The target is a DNA-binding protein, or possibly one domain of it, and the binder is an antibody Fv. The site lies near the target's N-terminus, where two helices and the loop between them present a mix of charged side chains and exposed backbone.

Target sequence: MTVNRKELARRIAHTGGYNIGDVERILEIYEDVVVTALLSGEEIKHGKLHKIILQELPVKKAFDGLNKKYFVREAKRVPKYKPLTRITDIELPAKEE

Starting antibody: VH: QVQLQQSGAELVKPGASVKLSCKASGYTFTMYGIYWVKQRPGQGLEWIGEIAILFDIKNFNEKFKSKATLTVDKSSSTAYMQLSSLTSEDSAVYYCTRVGGEDYWGQGTLVTVSA VL: DIQMTQSPASLSVSVGETVTITCRASENVNGYLAWYQQKQGKSPQLLVYAADNLADGVPSRFSGSGSGTQYSLKINSLQSEDFGSYYCQHEYRFPTTFGGGTKLEIK

The two are predicted to dock like this:
């Protein structure tokens, strides 16, 4: 089972005693707020679950296989997820075959 | 394995109170809600109220707000519903249900209110 | 409170037929709608959650659909074990009310 945003909203609502509609709206806003912060060059730390950092990718000579040419890829920053302790401490038994 | 084991049938007199139990196992008790449902013989399902256990938050159907009291004992992973001032209209099967993931239902407790 | 109007109240059909049960909410419940099956003398069992997701172990002949205020449960190629009562429930906000039920009987 994959837990999507609607199911997350449902679970949060029943854990905390909230209306599901309100929780779903908050989670939708959360997605937008996180993206907006990253686009402005800010990083995210979400408690002990994870952080999102902006990783520097340096100038690199790259090969365009379609045109069989080298080109210079400019330096850029890309978001990267880093798990924190509440995630890294999770161990599950192996799946049965 | 998730299980909700409800207490046995009750035969009670009008005006008395009864406390029904719902013992949960197989999951993290505090991370889910439990709600209660009434079903009179041959009738549909009525939602009574829900307890969100982590922070002890309760929500009730207005019809049952003065009738039902919801509590939990976290140490025994048991939810309780007390019904007060019983009348013949309270004669029904009562279910407890875990919610906030896959739903699991208890087997039901029959309450019979008879003079 | 959100009112759930379920139809039909009862239905007499033969094995192998296709059945559709409908549920109308008095307000938008944004897909937070579940379907339950209840066999006589048993507790209800979840069939569909979030309008169109089958619960684990539910046969693929069951399907849910709908959005907003209108939702349906469809049973293709009805089997003898499918007879019983069916209920919808919204979970959009408290109180999370049930529909009046549909009794599905063998013709």
């Amino acid at each position: 089972m994959t837990v999507n945003r609607k199911e997350l909203a449902r679970r949060i609502a029943h854990t905390g005693g909230y209306n599901i509609g309100d929780v779903e709206r908050i989670l939708e806003i959360y997605e937008d707020v996180v993206v907006t912060a990253l686009l402005s060059g800010e990083e995210i730390k979400h408690g002990k679950l994870h952080k999102i950092i902006l990783q520097e990718l340096p100038v690199k000579k790259a090969f365009d296989g379609l045109n069989k040419k080298y080109f210079v890829r400019e330096a850029k920053r890309v978001p990267k997820y880093k798990p924190l302790t509440r995630i890294t401490d999770i161990e599950l038994p192996a799946k049965e075959e | 394995q998730v299980q909700l084991q409800q207490s046995g049938a009750e035969l009670v007199k009008p005006g008395a109170s009864v406390k029904l139990s719902c013992k949960a196992s197989g999951y993290t008790f505090t991370m889910y809600g439990i709600y209660w449902v009434k079903q009179r013989p041959g009738q549909g399902l009525e939602w009574i109220g829900e307890i969100a256990i982590l922070f002890d938050i309760k929500n009730f159907n207005e019809k049952f707000k003065s009738k039902a009291t919801l509590t939990v004992d976290k140490s025994s992973s048991t939810a309780y519903m007390q019904l007060s001032s019983l009348t013949s209209e309270d004669s029904a099967v009562y279910y407890c249900t875990r919610v906030g993931g896959e739903d699991y239902w208890g087997q039901g407790t029959l309450v019979t209110v008879s003079a | 409170d959100i009112q759930m109007t379920q139809s039909p109240a009862s239905l007499s059909v033969s094995v192998g037929e296709t059945v559709t049960i409908t549920c109308r909410a008095s307000e938008n419940v944004n897909g937070y709608l579940a379907w339950y099956q209840q066999k006589q003398g048993k507790s209800p069992q979840l069939l569909v959650y979030a309008a169109d997701n089958l619960a684990d172990g539910v046969p693929s002949r069951f399907s849910g659909s709908g959005s907003g205020t209108q939702y349906s449960l469809k049973i293709n190629s009805l089997q003898s074990e499918d007879f019983g009562s069916y209920y919808c429930q919204h979970e959009y906000r408290f109180p999370t009310t049930f529909g009046g039920g549909t009794k599905l009987e063998i013709k």

HC and LC mark heavy- and light-chain residues, numbered sequentially along each chain rather than by an antibody scheme; residues without a prefix belong to the target. Every structure and binding effect described here is predicted by computation, not measured.

## Variant 1

HC A52V + LC N30F enlarges two side chains. HC A52 rests against G16, while LC N30 hydrogen-bonds to E24 and, through its backbone, to K6. The pair is strongly disfavored by the calculation, which finds no reliable pose. Valine may crowd the target, and phenylalanine cannot replace the bond to E24.

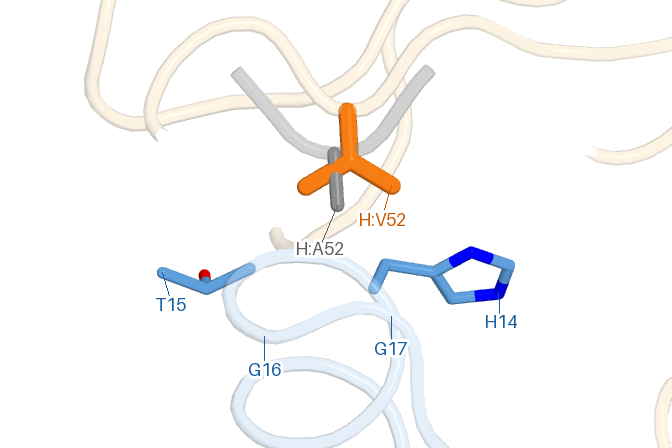
HC A52V near H14, T15, G16 and G17, with the old side chain gray, the new one orange and target residues blue. Only one of the repeated predictions is pictured each time, with dashes for its possible hydrogen bonds; the discussion ignores those that don't recur across predictions.

## Variant 2

In HC G33Q + HC G101A + LC Y32W, the first glycine grazes H14 and the second makes a backbone hydrogen bond to R10. LC Y32, in CDR-L1, lies against K6, I20 and E24 and hydrogen-bonds to E24. The combination is predicted to impair binding severely. No dependable pose emerges, so the cause is unclear.

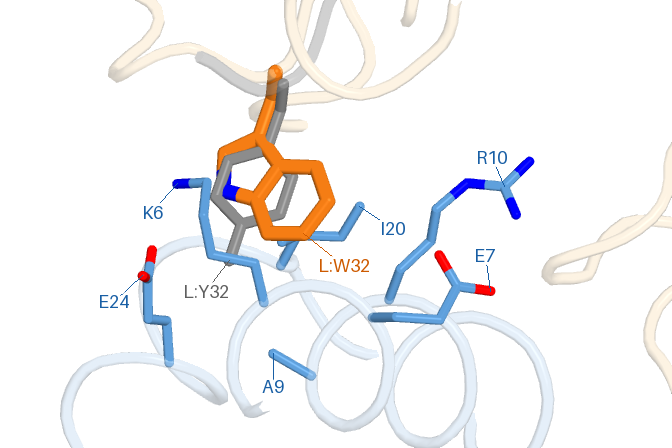
LC Y32W near K6, R10, I20 and E24, with the variant overlaid on the parent's pose.

## Variant 3

HC G101E + LC Y32G adds an acid at the backbone contact with R10 and removes the ring lying on K6, I20 and E24. This is predicted to be very harmful, and the pose becomes uncertain. Losing the tyrosine's broad contact plausibly outweighs any attraction between glutamate and the basic helix.

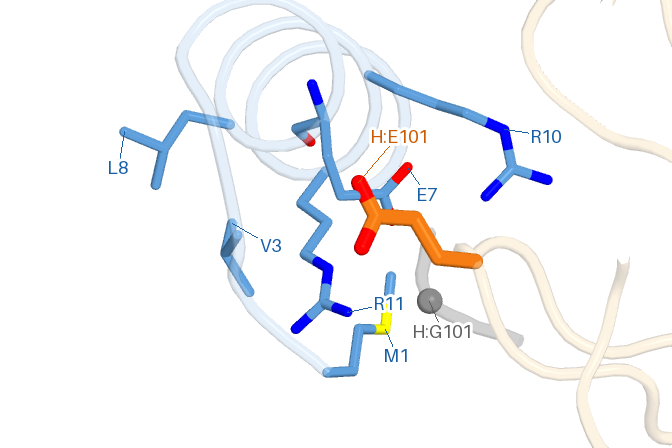
HC G101E near E7, R10 and R11, with the variant overlaid on the parent's pose.

## Variant 4

HC I57R + HC D103F + LC R93Y replaces an isoleucine touching G17, an aspartate salt-bridged to R10 and an arginine resting on N19. The set is predicted to improve binding and becomes the parent sequence.

HC R57 hydrogen-bonds to the backbone of G16 and G17 and lies against Y18. HC F103 meets H14, while LC Y93 covers N19 and G21 and hydrogen-bonds to D22. Arginine is well suited to reaching exposed loop carbonyls, and the new contacts together may repay the lost salt bridge.

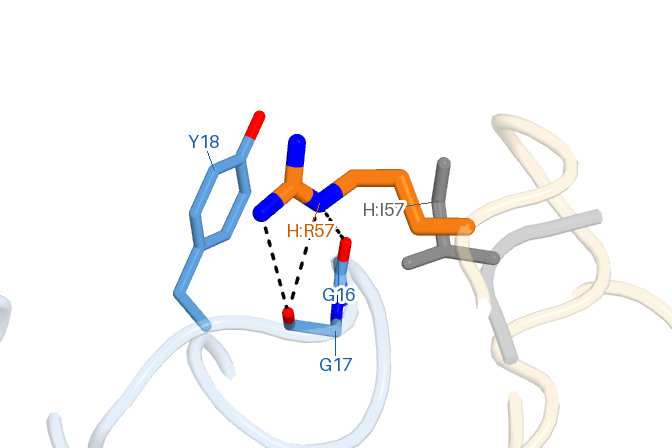
HC I57R beside G16, G17 and Y18.

## Variant 5

HC G33V + LC Y32F + LC Y92R alters the glycine near H14 and two tyrosines that hydrogen-bond to E24. LC Y92 also rests on G21 and bonds backbone to backbone with I20 and G21. The result is predicted to be neutral, and the parent stays.

Both tyrosine bonds to E24 disappear, but LC F32 still covers K6, I20 and E24, and LC R92 keeps the backbone bonds. HC V33 gains contact with H14 and T15, perhaps offsetting the losses.

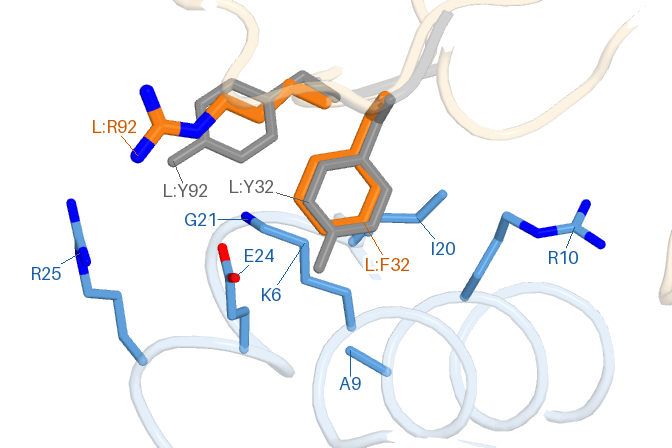
LC Y32F + LC Y92R near K6, R10, I20, G21 and E24.

## Variant 6

HC N59D + LC Y92D puts acids in place of an asparagine bonded to the G17 backbone and the tyrosine contacting G21 and E24. The calculation disfavors the pair. HC D59 only brushes G17, and LC D92 retains just the backbone bonds. Aspartate lacks the side-chain hydrogen donors of both old residues, and may also be repelled by E24.

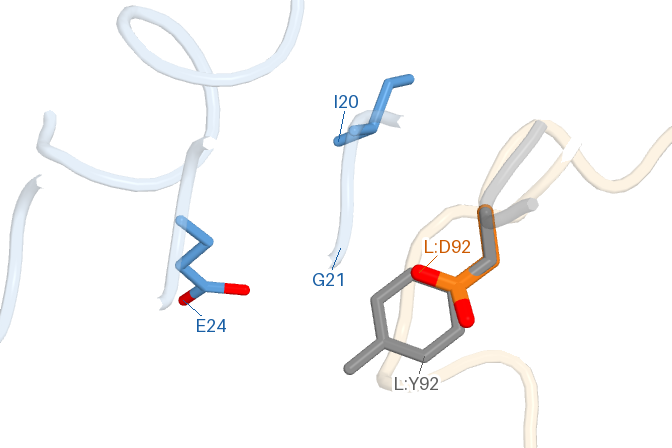
LC Y92D beside I20, G21 and E24.

## Variant 7

LC Y32E + LC E91Y + LC F94I changes the tyrosine spanning both helices, the glutamate paired with R10 and H14, and the phenylalanine lying along G17, Y18 and N19. It is predicted to be highly deleterious, with no trustworthy pose. Giving up two well-placed rings and a salt bridge at once is probably too costly.

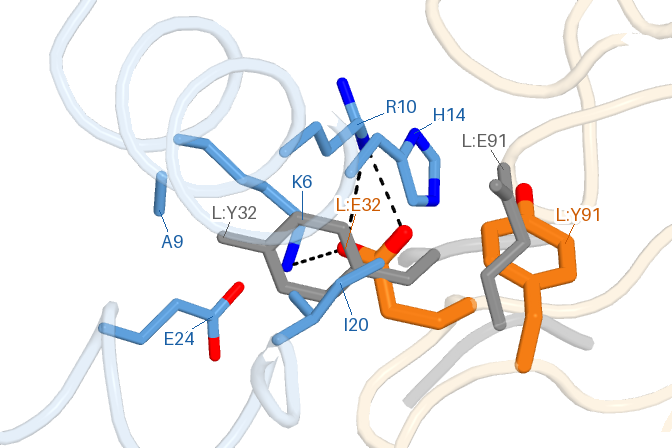
LC Y32E + LC E91Y near K6, R10, H14, I20 and E24.

## Variant 8

HC G33Q + HC E50L + LC Y93L replaces two residues that lightly touch H14, plus the tyrosine contacting N19, G21 and D22. Binding is predicted to weaken. HC Q33 bonds to the backbone of A13 and H14, but LC L93 keeps only N19, and HC M31, HC Y35 and HC L54 lose packing on H14 or T15. The new bonds apparently do not cover these losses.

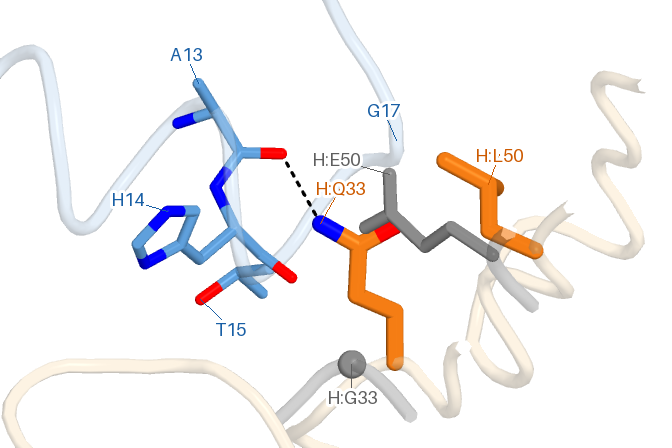
HC G33Q + HC E50L near A13, H14, T15 and G17.

## Variant 9

HC G33F + LC Y32F + LC Y49R changes the glycine by H14, the tyrosine bonded to K6 and E24, and a framework tyrosine resting on M1 and R10. The calculation strongly disfavors it and settles on no convincing pose. Because variant 5 accommodated LC Y32F, likelier causes are bulk beside H14 or a positive charge facing R10.

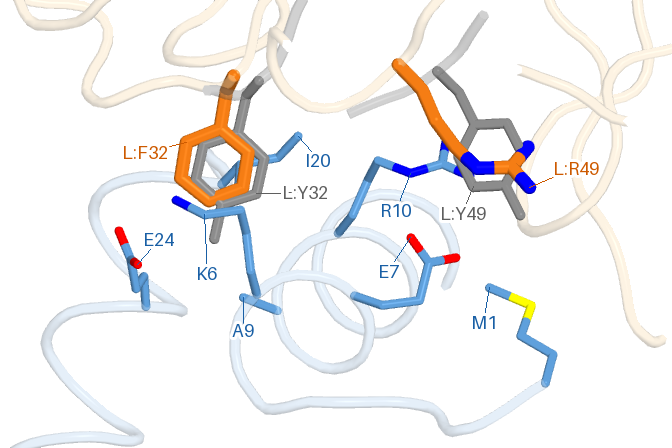
LC Y32F + LC Y49R near M1, K6, R10, I20 and E24.

## Variant 10

HC A52G + HC L54Y + HC G101N changes the CDR-H2 residues touching G16 and T15, along with the CDR-H3 glycine bonded to R10. It is predicted to be beneficial, and all three changes carry forward.

HC Y54 packs against T15 and adds a backbone hydrogen bond to it. HC N101 keeps the R10 bond and reaches R11, while HC G100 also bonds to R10, though HC F103 leaves H14. Glycine at HC 52 may let its loop settle closer, but no change was tested alone.

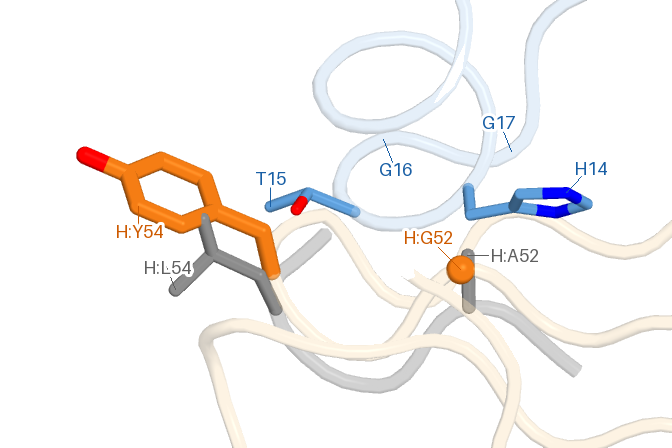
HC A52G + HC L54Y beside H14, T15, G16 and G17.

## Variant 11

HC Y35N + HC N101E + LC Y32W replaces a ring on H14, the asparagine at R10 and R11, and the tyrosine spanning the helices. This is predicted to be harmful. LC W32 preserves most of the tyrosine's contacts, but HC N35 has no lasting hold on the target, and HC E101 loses the R10 bond without forming a salt bridge. The heavy-chain losses seem the likelier cause.

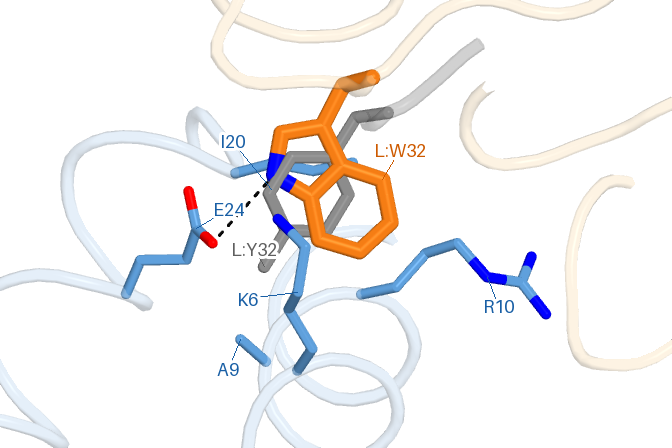
LC Y32W among K6, A9, R10, I20 and E24.

## Variant 12

HC Y54L + HC N101W + LC Y32I changes the residues contacting T15, the R10 and R11 pair, and the patch from K6 to E24. A large drop in binding is predicted, and no pose is reliable. Earlier parents carried HC L54, so suspicion falls on the bulky tryptophan or the missing LC 32 ring.

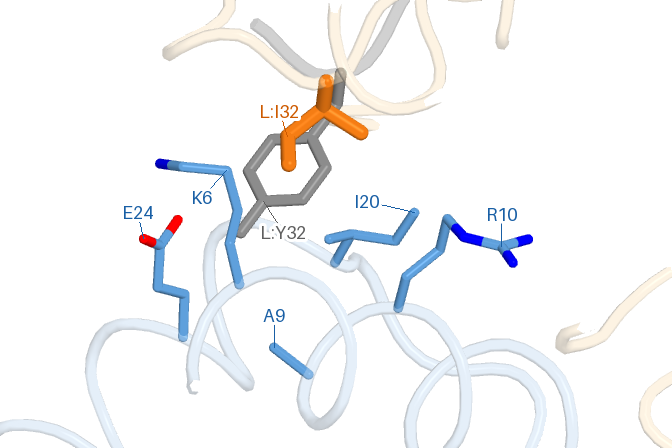
LC Y32I near K6, R10, I20 and E24.

## Variant 13

LC Y32Q + LC Y49E replaces two tyrosines that pack against R10, the first also touching K6, I20 and E24, the second M1. The pair is predicted to be very deleterious. LC Q32 keeps the E24 bond but loses K6. LC E49 forms a salt bridge with R10, yet sits close to E7, so repulsion and lost packing may outweigh the attraction.

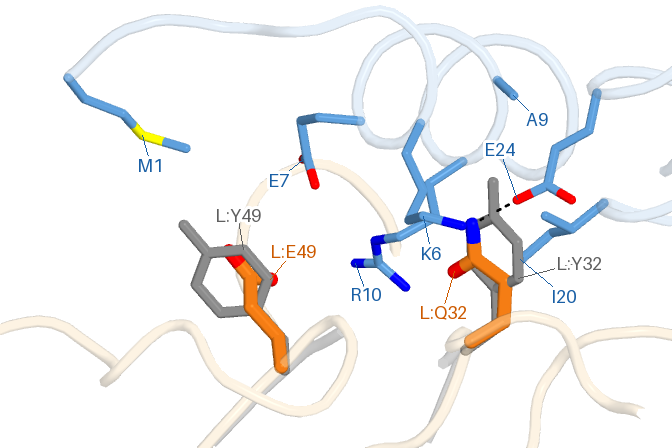
LC Y32Q + LC Y49E near M1, K6, E7, R10 and E24.

## Variant 14

HC K58A + LC T96A trims two CDR residues, neither in steady contact with the target. It is favored by the calculation and becomes the parent sequence.

The alanines make no steady contact either. Elsewhere, HC M31 packs on T15 and LC E91 forms a salt bridge with R10, while LC Y93 loses its D22 bond. The effect is presumably indirect; the contacts do not show how it arises.

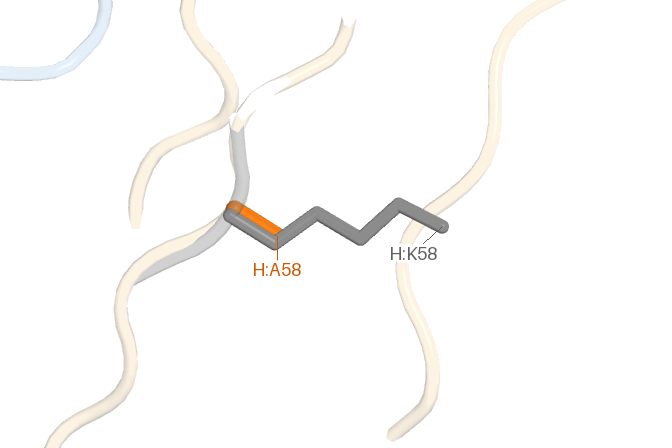
HC K58A, with no target residue close enough to be drawn.

## Variant 15

HC M31Y + HC R57P + LC Y92Q changes the methionine on T15, the arginine along G16 to Y18, and the tyrosine at I20, G21 and E24. It is predicted to impair binding sharply. HC Y31 and LC Q92 keep only backbone bonds, and HC P57 touches only G16. Proline cannot donate the bond to G17 and may distort CDR-H2, since HC Y54 also loses its T15 bond.

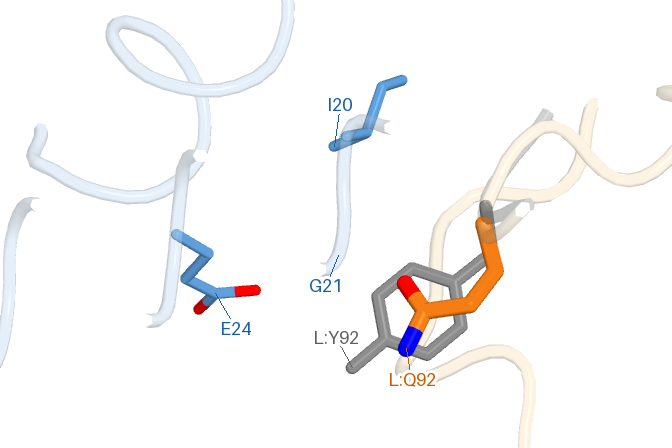
LC Y92Q beside I20, G21 and E24.

## The resulting design

Variant 14 is the best overall, with a confidently modelled interface and far better predicted binding than the start. It carries HC A52G + HC L54Y + HC I57R + HC K58A + HC G101N + HC D103F + LC R93Y + LC T96A.

Final sequence: VH: QVQLQQSGAELVKPGASVKLSCKASGYTFTMYGIYWVKQRPGQGLEWIGEIGIYFDRANFNEKFKSKATLTVDKSSSTAYMQLSSLTSEDSAVYYCTRVGNEFYWGQGTLVTVSA VL: DIQMTQSPASLSVSVGETVTITCRASENVNGYLAWYQQKQGKSPQLLVYAADNLADGVPSRFSGSGSGTQYSLKINSLQSEDFGSYYCQHEYYFPATFGGGTKLEIK

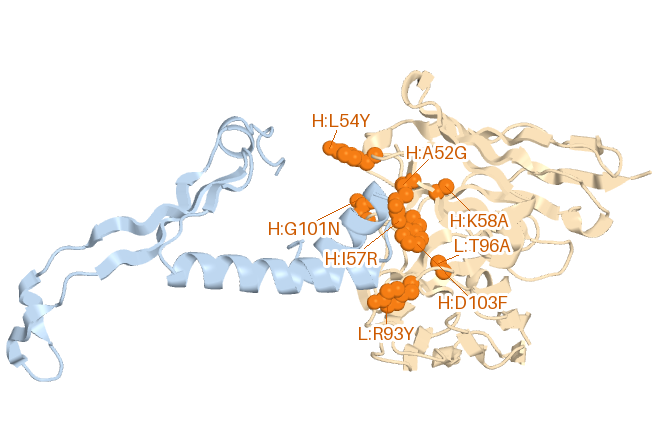
The final complex, with the target pale blue, the binder pale orange and side chains that differ from the start as orange spheres.

## What this target wants

The predictions favor aromatic packing combined with hydrogen bonds to exposed backbone, although grouped changes leave individual contributions uncertain. On the light chain, they favor a ring at LC 32 across K6, R10, I20 and E24, tyrosines at LC 49, 92 and 93, and LC F94 along the loop. LC E91 supplies the acid for R10.

On the heavy chain, they favor HC Y35 against H14, HC M31 and HC Y54 against T15, a small residue at HC 52, and neutral asparagine at HC 101 beside R11. The G17 backbone suits hydrogen donors such as HC R57 and HC N59.

The calculations disfavor variants that remove the LC 32 ring, put large aromatics at HC 33 or 101, or place proline at HC 57. They also argue against adding acids simply because R10 and R11 are basic: E7 and E24 lie close by, and every variant that introduced one is predicted to bind less well.